User: A phenylalanine on one of the target's helices lies against two helices of a 75-residue minibinder. The target is a secreted protein from Pseudonocardiaceae, possibly just one domain of it.

Target sequence: MFKKLRDQIDNATRQATERAGQDFRWHAAQFQQEAARQGHDIRPQMPTQGMAAQGFQLMNQDPAMVEFMSLPGEEQIRQQGLANQYGQNLRRLHEFGEPATAVVRTLDRTGVTVAAQPQYTSVLDVTRADGTTYRTTVTHLVPDMTFAQYAPGTRHHVRIDRNDPNNVGVFELLP

Starting binder: MIKLMKKLKKVLNKYLKDTKEEVKKSTDPLKFVDFLEVQELYFFIMGSYKEMKEIGKKTGDEDDVDEFFEELKKL

Co-folded model of the target and the binder:
Amino acid sequence: MFKKLRDQIDNATRQATERAGQDFRWHAAQFQQEAARQGHDIRPQMPTQGMAAQGFQLMNQDPAMVEFMSLPGEEQIRQQGLANQYGQNLRRLHEFGEPATAVVRTLDRTGVTVAAQPQYTSVLDVTRADGTTYRTTVTHLVPDMTFAQYAPGTRHHVRIDRNDPNNVGVFELLP
Amino acid sequence: MIKLMKKLKKVLNKYLKDTKEEVKKSTDPLKFVDFLEVQELYFFIMGSYKEMKEIGKKTGDEDDVDEFFEELKKL
Repeated sequence: MFKKLRDQIDNATRQATERAGQDFRWHAAQFQQEAARQGHDIRPQMPTQGMAAQGFQLMNQDPAMVEFMSLPGEEQIRQQGLANQYGQNLRRLHEFGEPATAVVRTLDRTGVTVAAQPQYTSVLDVTRADGTTYRTTVTHLVPDMTFAQYAPGTRHHVRIDRNDPNNVGVFELLP
Repeated sequence: MIKLMKKLKKVLNKYLKDTKEEVKKSTDPLKFVDFLEVQELYFFIMGSYKEMKEIGKKTGDEDDVDEFFEELKKL
């Protein structure tokens, strides 16, 4: 009963997020059309380095966000692409991946941020439903808000890519 | 143009805050993926600053554009 209700709430939240994205794109398209009527060709792009970073530092206290907004626009686009690929891979693994469990053995910051989010590597001991176990290393983005969930020794639900056993998505924390 | 900017800010503010709160409450990393998608929309708008400022100069709305982006930096 509670699982079914939670699934309904989660689905509604995901649908609301999708609607927000569609609503935003619709309003951005209307803005571009209006600018074109006024003789402007607006193309979305990341802020240029320097002025945006300087102003952003004064108003925003997140160092990772300030660092990202200071990057050249080409690098910002590249990092957004990486964040998108990461998110799409997690969604794909959640839906189509082989269910398994894993123990996190390490959690090491790479020193890289991707779209203002810290990147980590983790060695995982993965246990499949048939009881077989193997070790792999994954790269994932872990925000500060949830860092403690991935501490070494924690157990997680995971999903294994059916075509690549080293592509493992780390999901909910297990007791 | 100002009307569209106000709508964009309202939508962005709502969903950026809502998805961030879901990340805090959950051990499901898909909530974090939801946040990443909304954060991309934020970066898209922030990247439009110079273009929107030039349009504001032409329409006499430059101060409104500057106020809009100052408010966005606080999200």

What kind of evidence is there?

Reply: Every structure and binding effect here is computed, not measured. Each trial makes substitutions in the binder and is compared with the baseline, the best design so far.

User: Is binding better after Leu30Ile, Phe32Arg, Glu54Arg and Lys58Phe?

Reply: No, it's predicted to be far worse, and no reliable bound structure emerges. In the baseline, binder Leu30 nestles against target Leu90, Arg91, His94 and Phe171, and binder Phe32 against target Gln117, Leu141 and Pro143. Reshaping one and charging the other may spoil these largely nonpolar contacts, though no substitution is isolated.

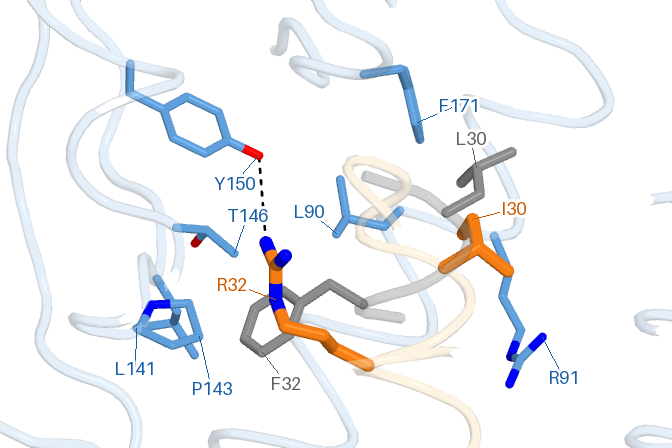
Leu30Ile and Phe32Arg near target Leu90, Leu141 and Phe171, with old side chains gray, new ones orange and target residues blue. Here and below, any dashes link polar atoms that lie close in one sampled model; some don't hold up in repeat predictions, and the text doesn't count them.

User: Do Phe32Leu and Leu41Gln leave binding unchanged?

Reply: No, predicted binding goes down. Both helix 2 positions keep their partners, with binder Gln41 still against target Phe24, the phenylalanine you mention. A smaller side chain at 32 and a polar one at 41 may cover those surfaces less well.

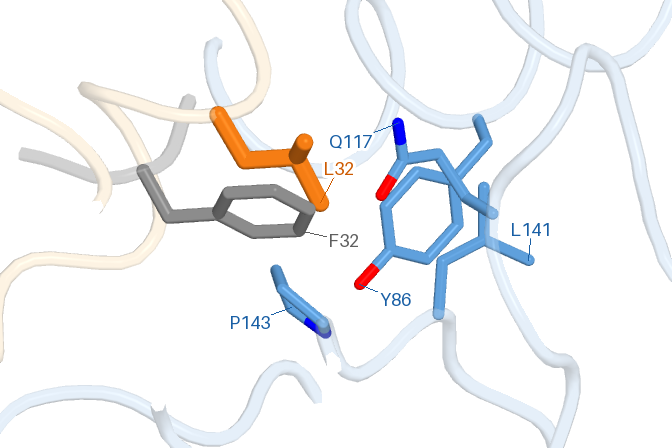
Phe32Leu beside target Gln117, Leu141 and Pro143.

User: Does the Thr27Ser and Glu40Lys variant represent an improvement?

Reply: No, predicted binding is about the same, so the baseline stays. In the binder's loop, Ser27 leaves target Gln149 but hydrogen-bonds to the backbone of target Leu173. Binder Lys40 still touches target Gln80 but lacks the glutamate's hydrogen bond to target Asn84. Gain and loss may cancel.

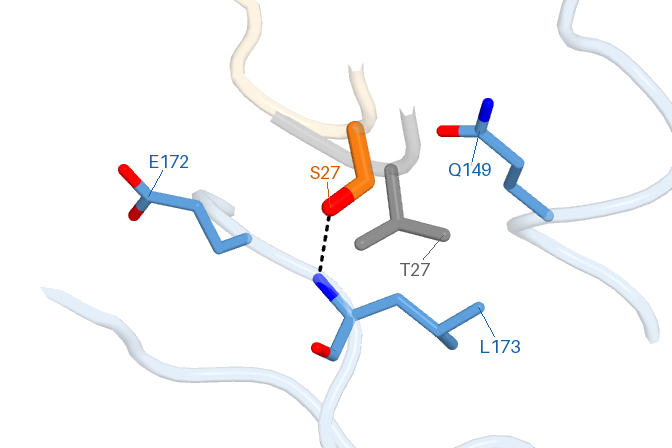
Thr27Ser beside target Gln149, Glu172 and Leu173.

User: Does the variant with Lys7Asn, Asp34Gln, Phe43Trp and Lys50Ser retain less affinity than the baseline?

Reply: Yes, it's predicted to retain far less. Neutral Gln34 loses the binder's salt bridge from that position to target Arg91. The bulkier binder Trp43 keeps target Phe68 and Met69 but trades Met46 and Met65 for Pro47 and Gln80. Either could be costly, while the other substitutions change little at the interface.

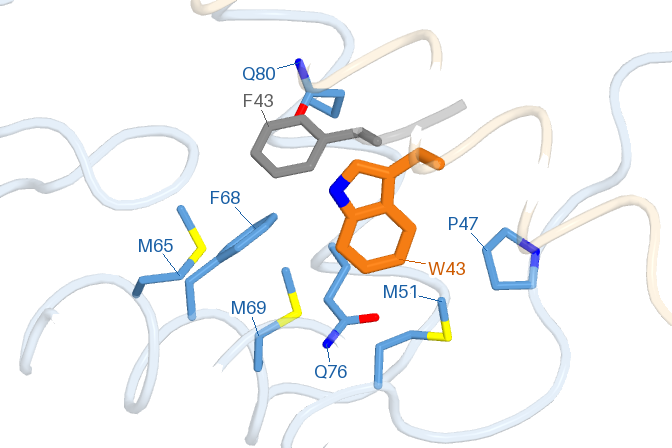
Phe43Trp among target Pro47, Met65, Phe68 and Met69.

User: Would Glu40Gln, Tyr42Leu, Phe44Val and Thr59Ser leave the binder binding any differently?

Reply: Yes, more weakly, by prediction. The contacts hardly explain it: binder Gln40 keeps the hydrogen bond to target Asn84, Val44 still meets target Pro44, and binder positions 42 and 59 are marginal. Perhaps valine buries less surface than the ring.

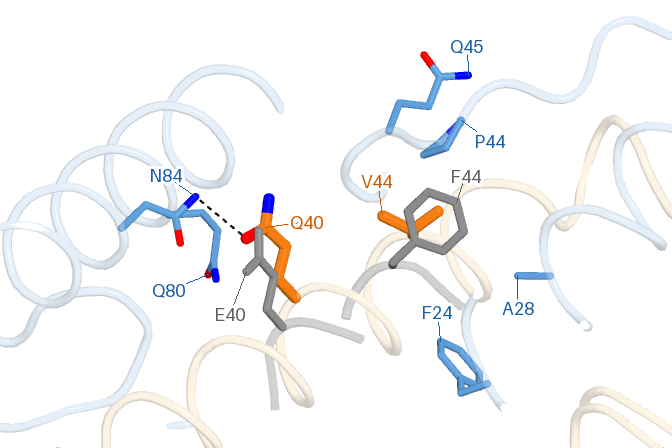
Phe44Val and Glu40Gln near target Pro44, Gln80 and Asn84.

User: Quick question: do Leu4Phe, Lys7Gln, Glu37Trp and Glu54Arg make it bind better?

Reply: No, it's predicted to bind worse. Binder Trp37 rests against target Arg91 but cannot form the glutamate's salt bridge, a plausible cost. On helix 1, binder Phe4 adds contact with target His27, while binder Met1 loses target Phe31.

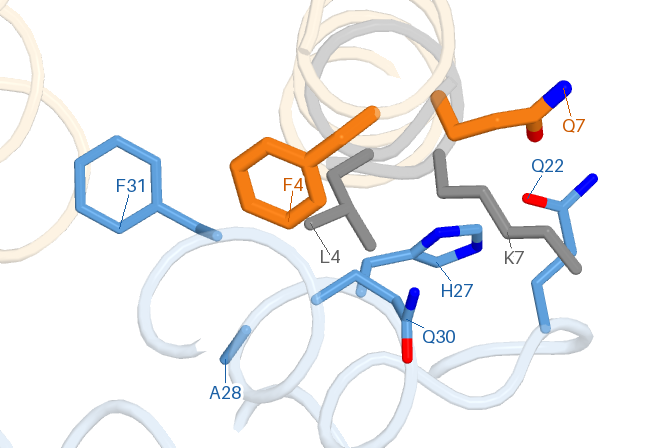
Leu4Phe and Lys7Gln beside target His27, Gln30 and Phe31.

User: Is binding better after Leu8Phe and Glu51Leu?

Reply: No, the prediction is worse. Binder Phe8 keeps target His27 and reaches Ala28 but loses Phe24, so a rigid ring may fit poorly here. Binder Leu51 adds target His40 to its contact with Ile42, while binder Ile55 loses that isoleucine.

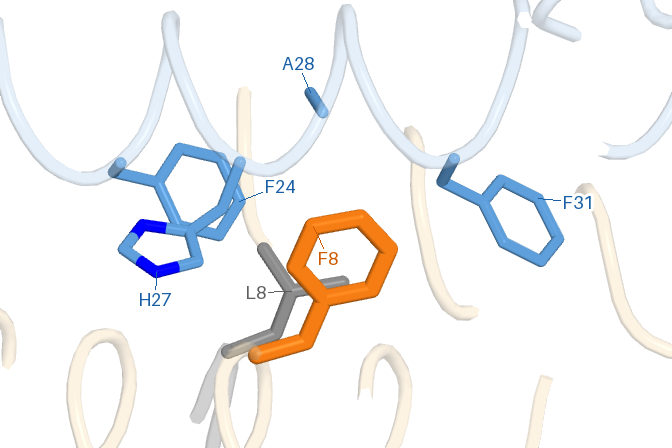
Leu8Phe beside target Phe24, His27 and Ala28.

User: Do Lys31Arg, Glu40Pro, Phe43Tyr and Lys73Arg leave binding unchanged?

Reply: No, predicted binding drops sharply and the binder shifts position. Proline at binder position 40 loses the hydrogen bond to target Asn84 and probably distorts helix 2. Binder Tyr43 brings a hydroxyl into a greasy patch and loses target Met46 and Phe68. Binder Arg31 swaps a salt bridge with target Asp10 for one with Glu18, but sits near the target's like-charged Arg14.

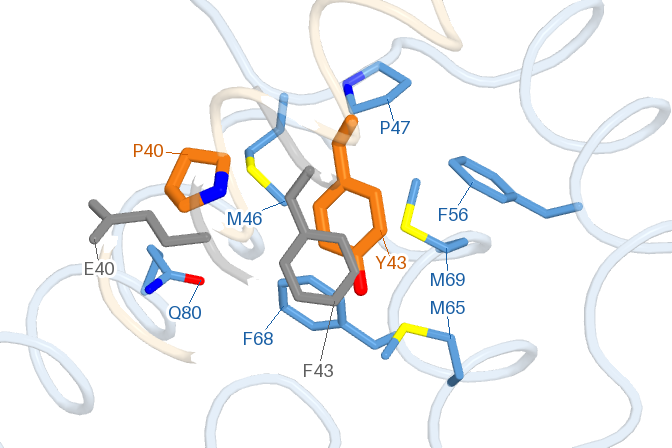
Phe43Tyr and Glu40Pro near target Met46, Phe68 and Gln80.

User: Is the Asp28Lys and Phe32Leu variant an improvement?

Reply: No, a large predicted regression. Binder Asp28 lies near the target's acidic Asp10 and Glu172, so lysine looks attractive, yet no salt bridge forms. The binder moves, its loop loses target Gln149 and Leu173, and its Leu32 loses target Leu141. Aspartate may stabilize the start of helix 2, a job lysine does poorly.

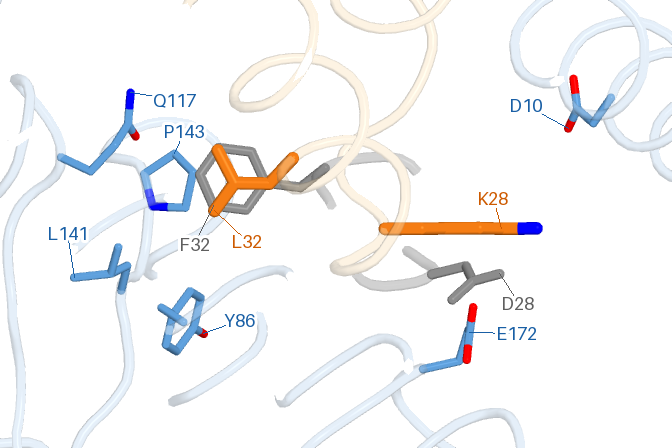
Phe32Leu and Asp28Lys near target Asp10, Leu141 and Glu172.

User: Does the Asp28Ala and Phe44Tyr variant retain less affinity?

Reply: Yes, far less in the prediction, which finds no dependable binding arrangement. Alanine would remove any helix-capping role of binder Asp28, and tyrosine adds a hydroxyl where binder Phe44 meets target Pro44. Either might be responsible.

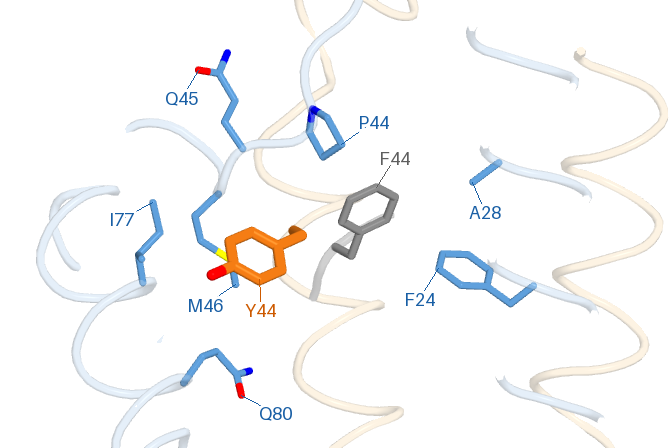
Phe44Tyr, laid onto the baseline's pose, near target Pro44, Gln45 and Met46.

User: Would Val11Ser, Thr27Ser, Glu40Lys and Ser48Asn change how it binds?

Reply: Yes, it's predicted to bind more strongly, and all four carry into the new baseline. Binder Ser48 has no steady partner, whereas Asn48 hydrogen-bonds to target Gln45 and the backbone of Arg43, its longer amide suiting that loop. Binder Ser11 settles against target Asp23 and Phe24, where valine only grazes the surface. Thr27Ser and Glu40Lys are about neutral as a pair, so the gain probably involves position 11, 48 or both.

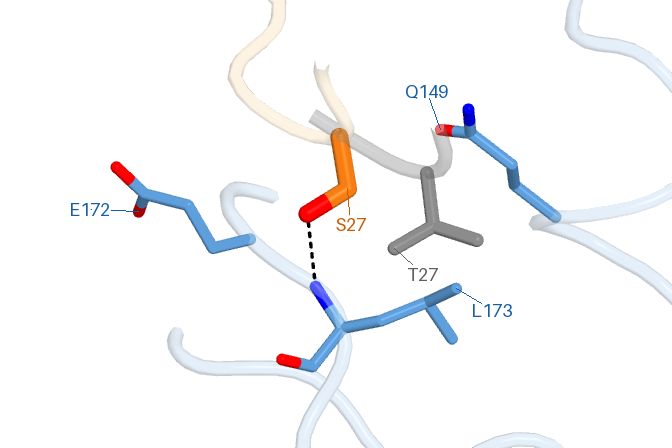
Thr27Ser beside target Glu172 and Leu173.

User: Do Lys20Arg and Leu41Phe make it bind better?

Reply: No, it's predicted to bind much worse. Binder Arg20 nearly loses the lysine's contact with target Met145. Binder Phe41 reaches beyond target Phe24 to Ala28 and Gln32, but binder Glu22 loses its hydrogen bond to target Thr17. The larger ring may nudge helix 1 out of place.

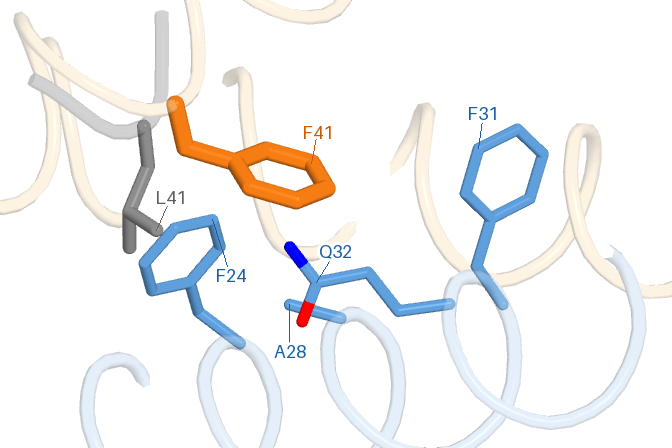
Leu41Phe beside target Phe24, Ala28 and Gln32.

User: Is binding better after Ser11Thr, Glu22Asp, Leu36Ile and Leu41Ile?

Reply: No, it's predicted to be far worse, with no trustworthy placement of the binder. Three substitutions put branching next to the helical backbone, at positions facing target Phe24 or Gln117. The shorter binder Asp22 may also fall short of target Thr17. These explanations can't be separated.

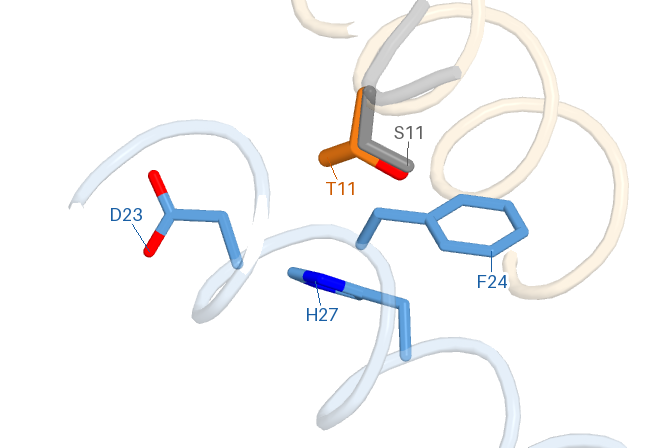
Ser11Thr beside target Asp23, Phe24 and His27.

User: Do Met1Val and Tyr15Phe leave binding unchanged?

Reply: No, predicted binding falls steeply. Binder Val1 loses target Ala35, and binder Phe44 loses target Gln45 and Met46. Binder Phe15, lacking only the hydroxyl, still lies along target Ala20, Gly21 and Phe24. These modest changes don't explain so large a drop.

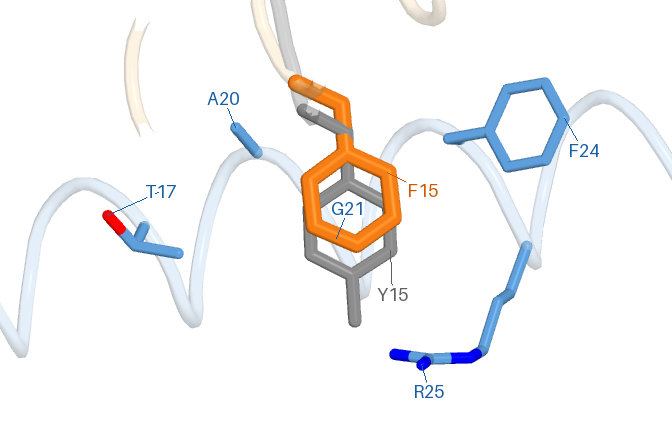
Tyr15Phe beside target Ala20, Gly21 and Phe24.

User: Does the Leu8Met and Lys73Met variant represent an improvement?

Reply: Yes, a predicted improvement, and it becomes the baseline. On helix 3, binder Lys73 only skims the target, whereas Met73 lies against target Met51 and Leu58 and forms a backbone hydrogen bond with Gln61. An uncharged chain plausibly suits those greasy neighbors. Binder Met8 gives up target His27 but keeps Phe24, Ala28 and Phe31, and binder Tyr15 gains a hydrogen bond to target Arg25. The two substitutions share the credit.

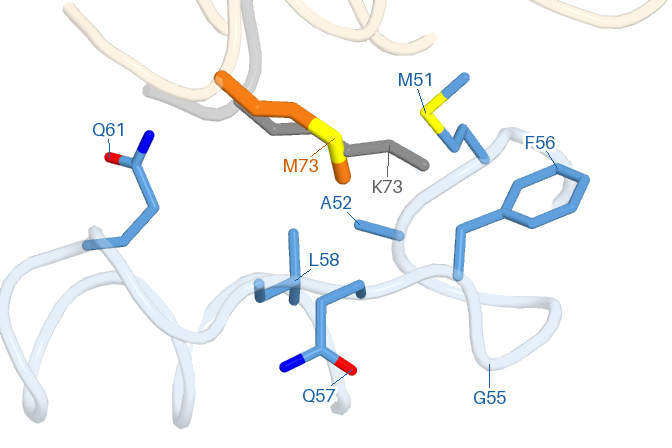
Lys73Met beside target Met51, Leu58 and Gln61.

User: Does the variant with Ile2Lys, Ser11Val, Gly47His and Tyr49Lys retain less affinity?

Reply: Yes, it's predicted to retain less. Binder Lys49 abandons the tyrosine's contacts with target Met51 and Phe56, a nonpolar surface probably ill suited to a charge. Binder Val11 loses target Asp23. Binder His47 gains a hydrogen bond to target Gln76, apparently without compensating.

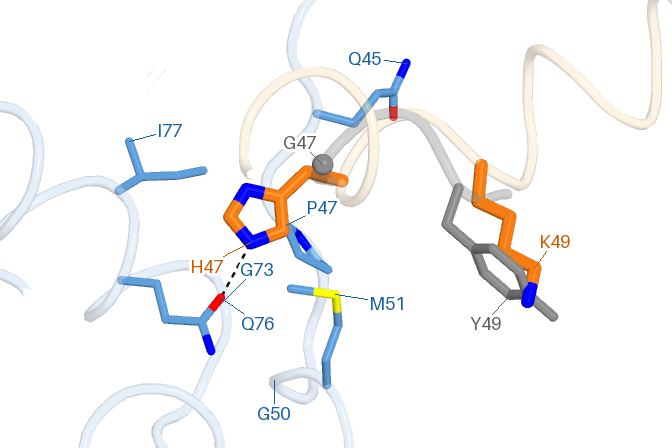
Gly47His and Tyr49Lys near target Pro47, Met51 and Gln76.

User: Would Glu22Ala, Leu30Ile, Val33Ile and Ile55Ala change how it binds?

Reply: Yes, it's expected to bind far more weakly. Binder Ala22 cannot hydrogen-bond to target Thr17, and binder Ile30 loses target Leu90 and Phe171, while binder positions 33 and 55 keep their partners. Both trials containing Leu30Ile fare badly, suggesting that leucine's shape matters, though neither isolates it.

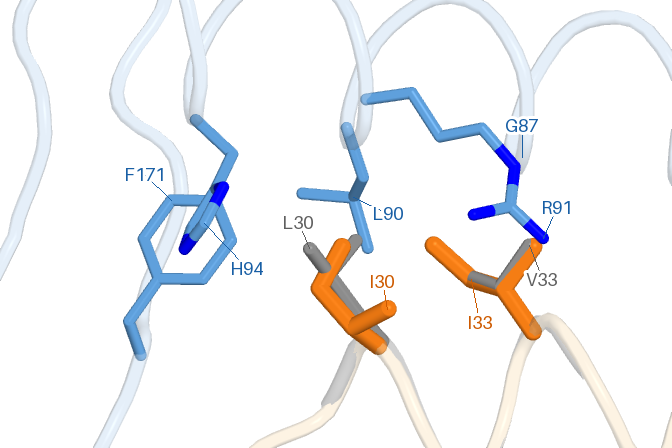
Leu30Ile and Val33Ile near target Leu90, Arg91 and Phe171.

User: Do Leu12Glu, Asp28Asn, Lys40Arg and Ile55Val make it bind better?

Reply: No, predicted binding is far worse, and the complex can't be modelled with confidence. Binder Leu12 touches target Phe24, so glutamate would put a charge against that ring. Binder Asp28 is also replaced again, leaving the cause uncertain.

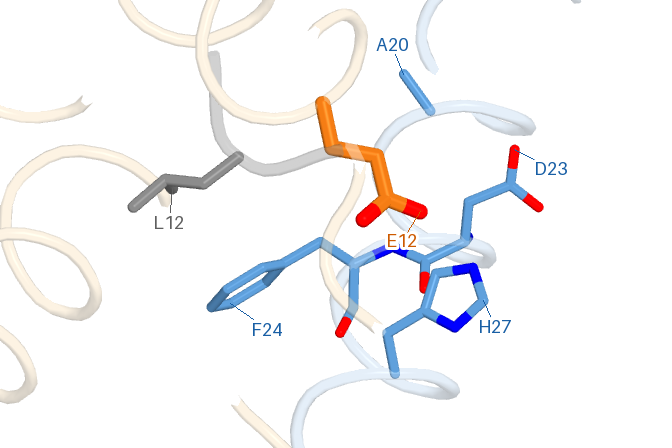
Leu12Glu, laid onto the baseline's pose, near target Asp23 and Phe24.

User: Which design comes out best overall?

Reply: The one carrying Leu8Met, Val11Ser, Thr27Ser, Glu40Lys, Ser48Asn and Lys73Met. It's predicted to bind far better than the start, with a confidently modelled interface.

Final binder: MIKLMKKMKKSLNKYLKDTKEEVKKSSDPLKFVDFLEVQKLYFFIMGNYKEMKEIGKKTGDEDDVDEFFEELMKL

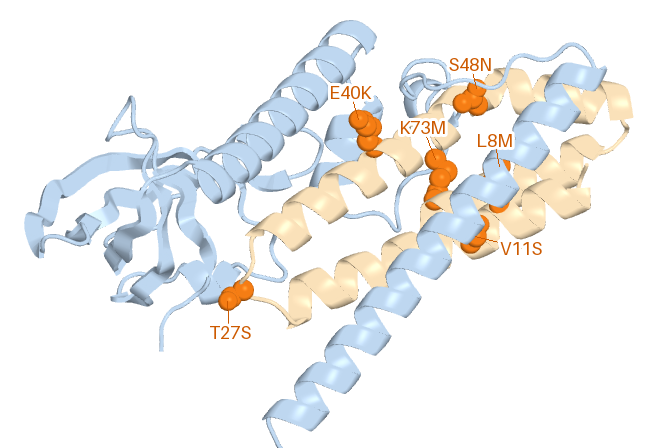
The whole final complex, with the target pale blue, the binder pale orange and side chains that differ from the start as orange spheres.

User: So what does this target want from a binder?

Reply: The predictions favor a broad nonpolar contact surface, though grouped substitutions make each preference an inference. Target Phe24 is best covered by binder Met8, Leu12, Leu41 and Ile45, with small Ser11 and aromatic Tyr15 alongside. Binder Leu30 suits target Leu90 and Phe171, and phenylalanines at binder positions 32, 43 and 44 suit the patches around target Leu141, Phe68 and Pro44, respectively. Binder Tyr49 and Met73 cover target Met51.

Among polar contacts, they favor acids at binder positions 34 and 37 for target Arg91, Glu22 for target Thr17, and Asn48 for the loop around target Gln45. Binder Asp28 is worth keeping despite its acidic neighbor on the target.

They disfavor charges at binder positions 12, 32 and 49, rings at 8 and 41, tyrosine or tryptophan at 43, isoleucine at 30, and proline in the middle of helix 2.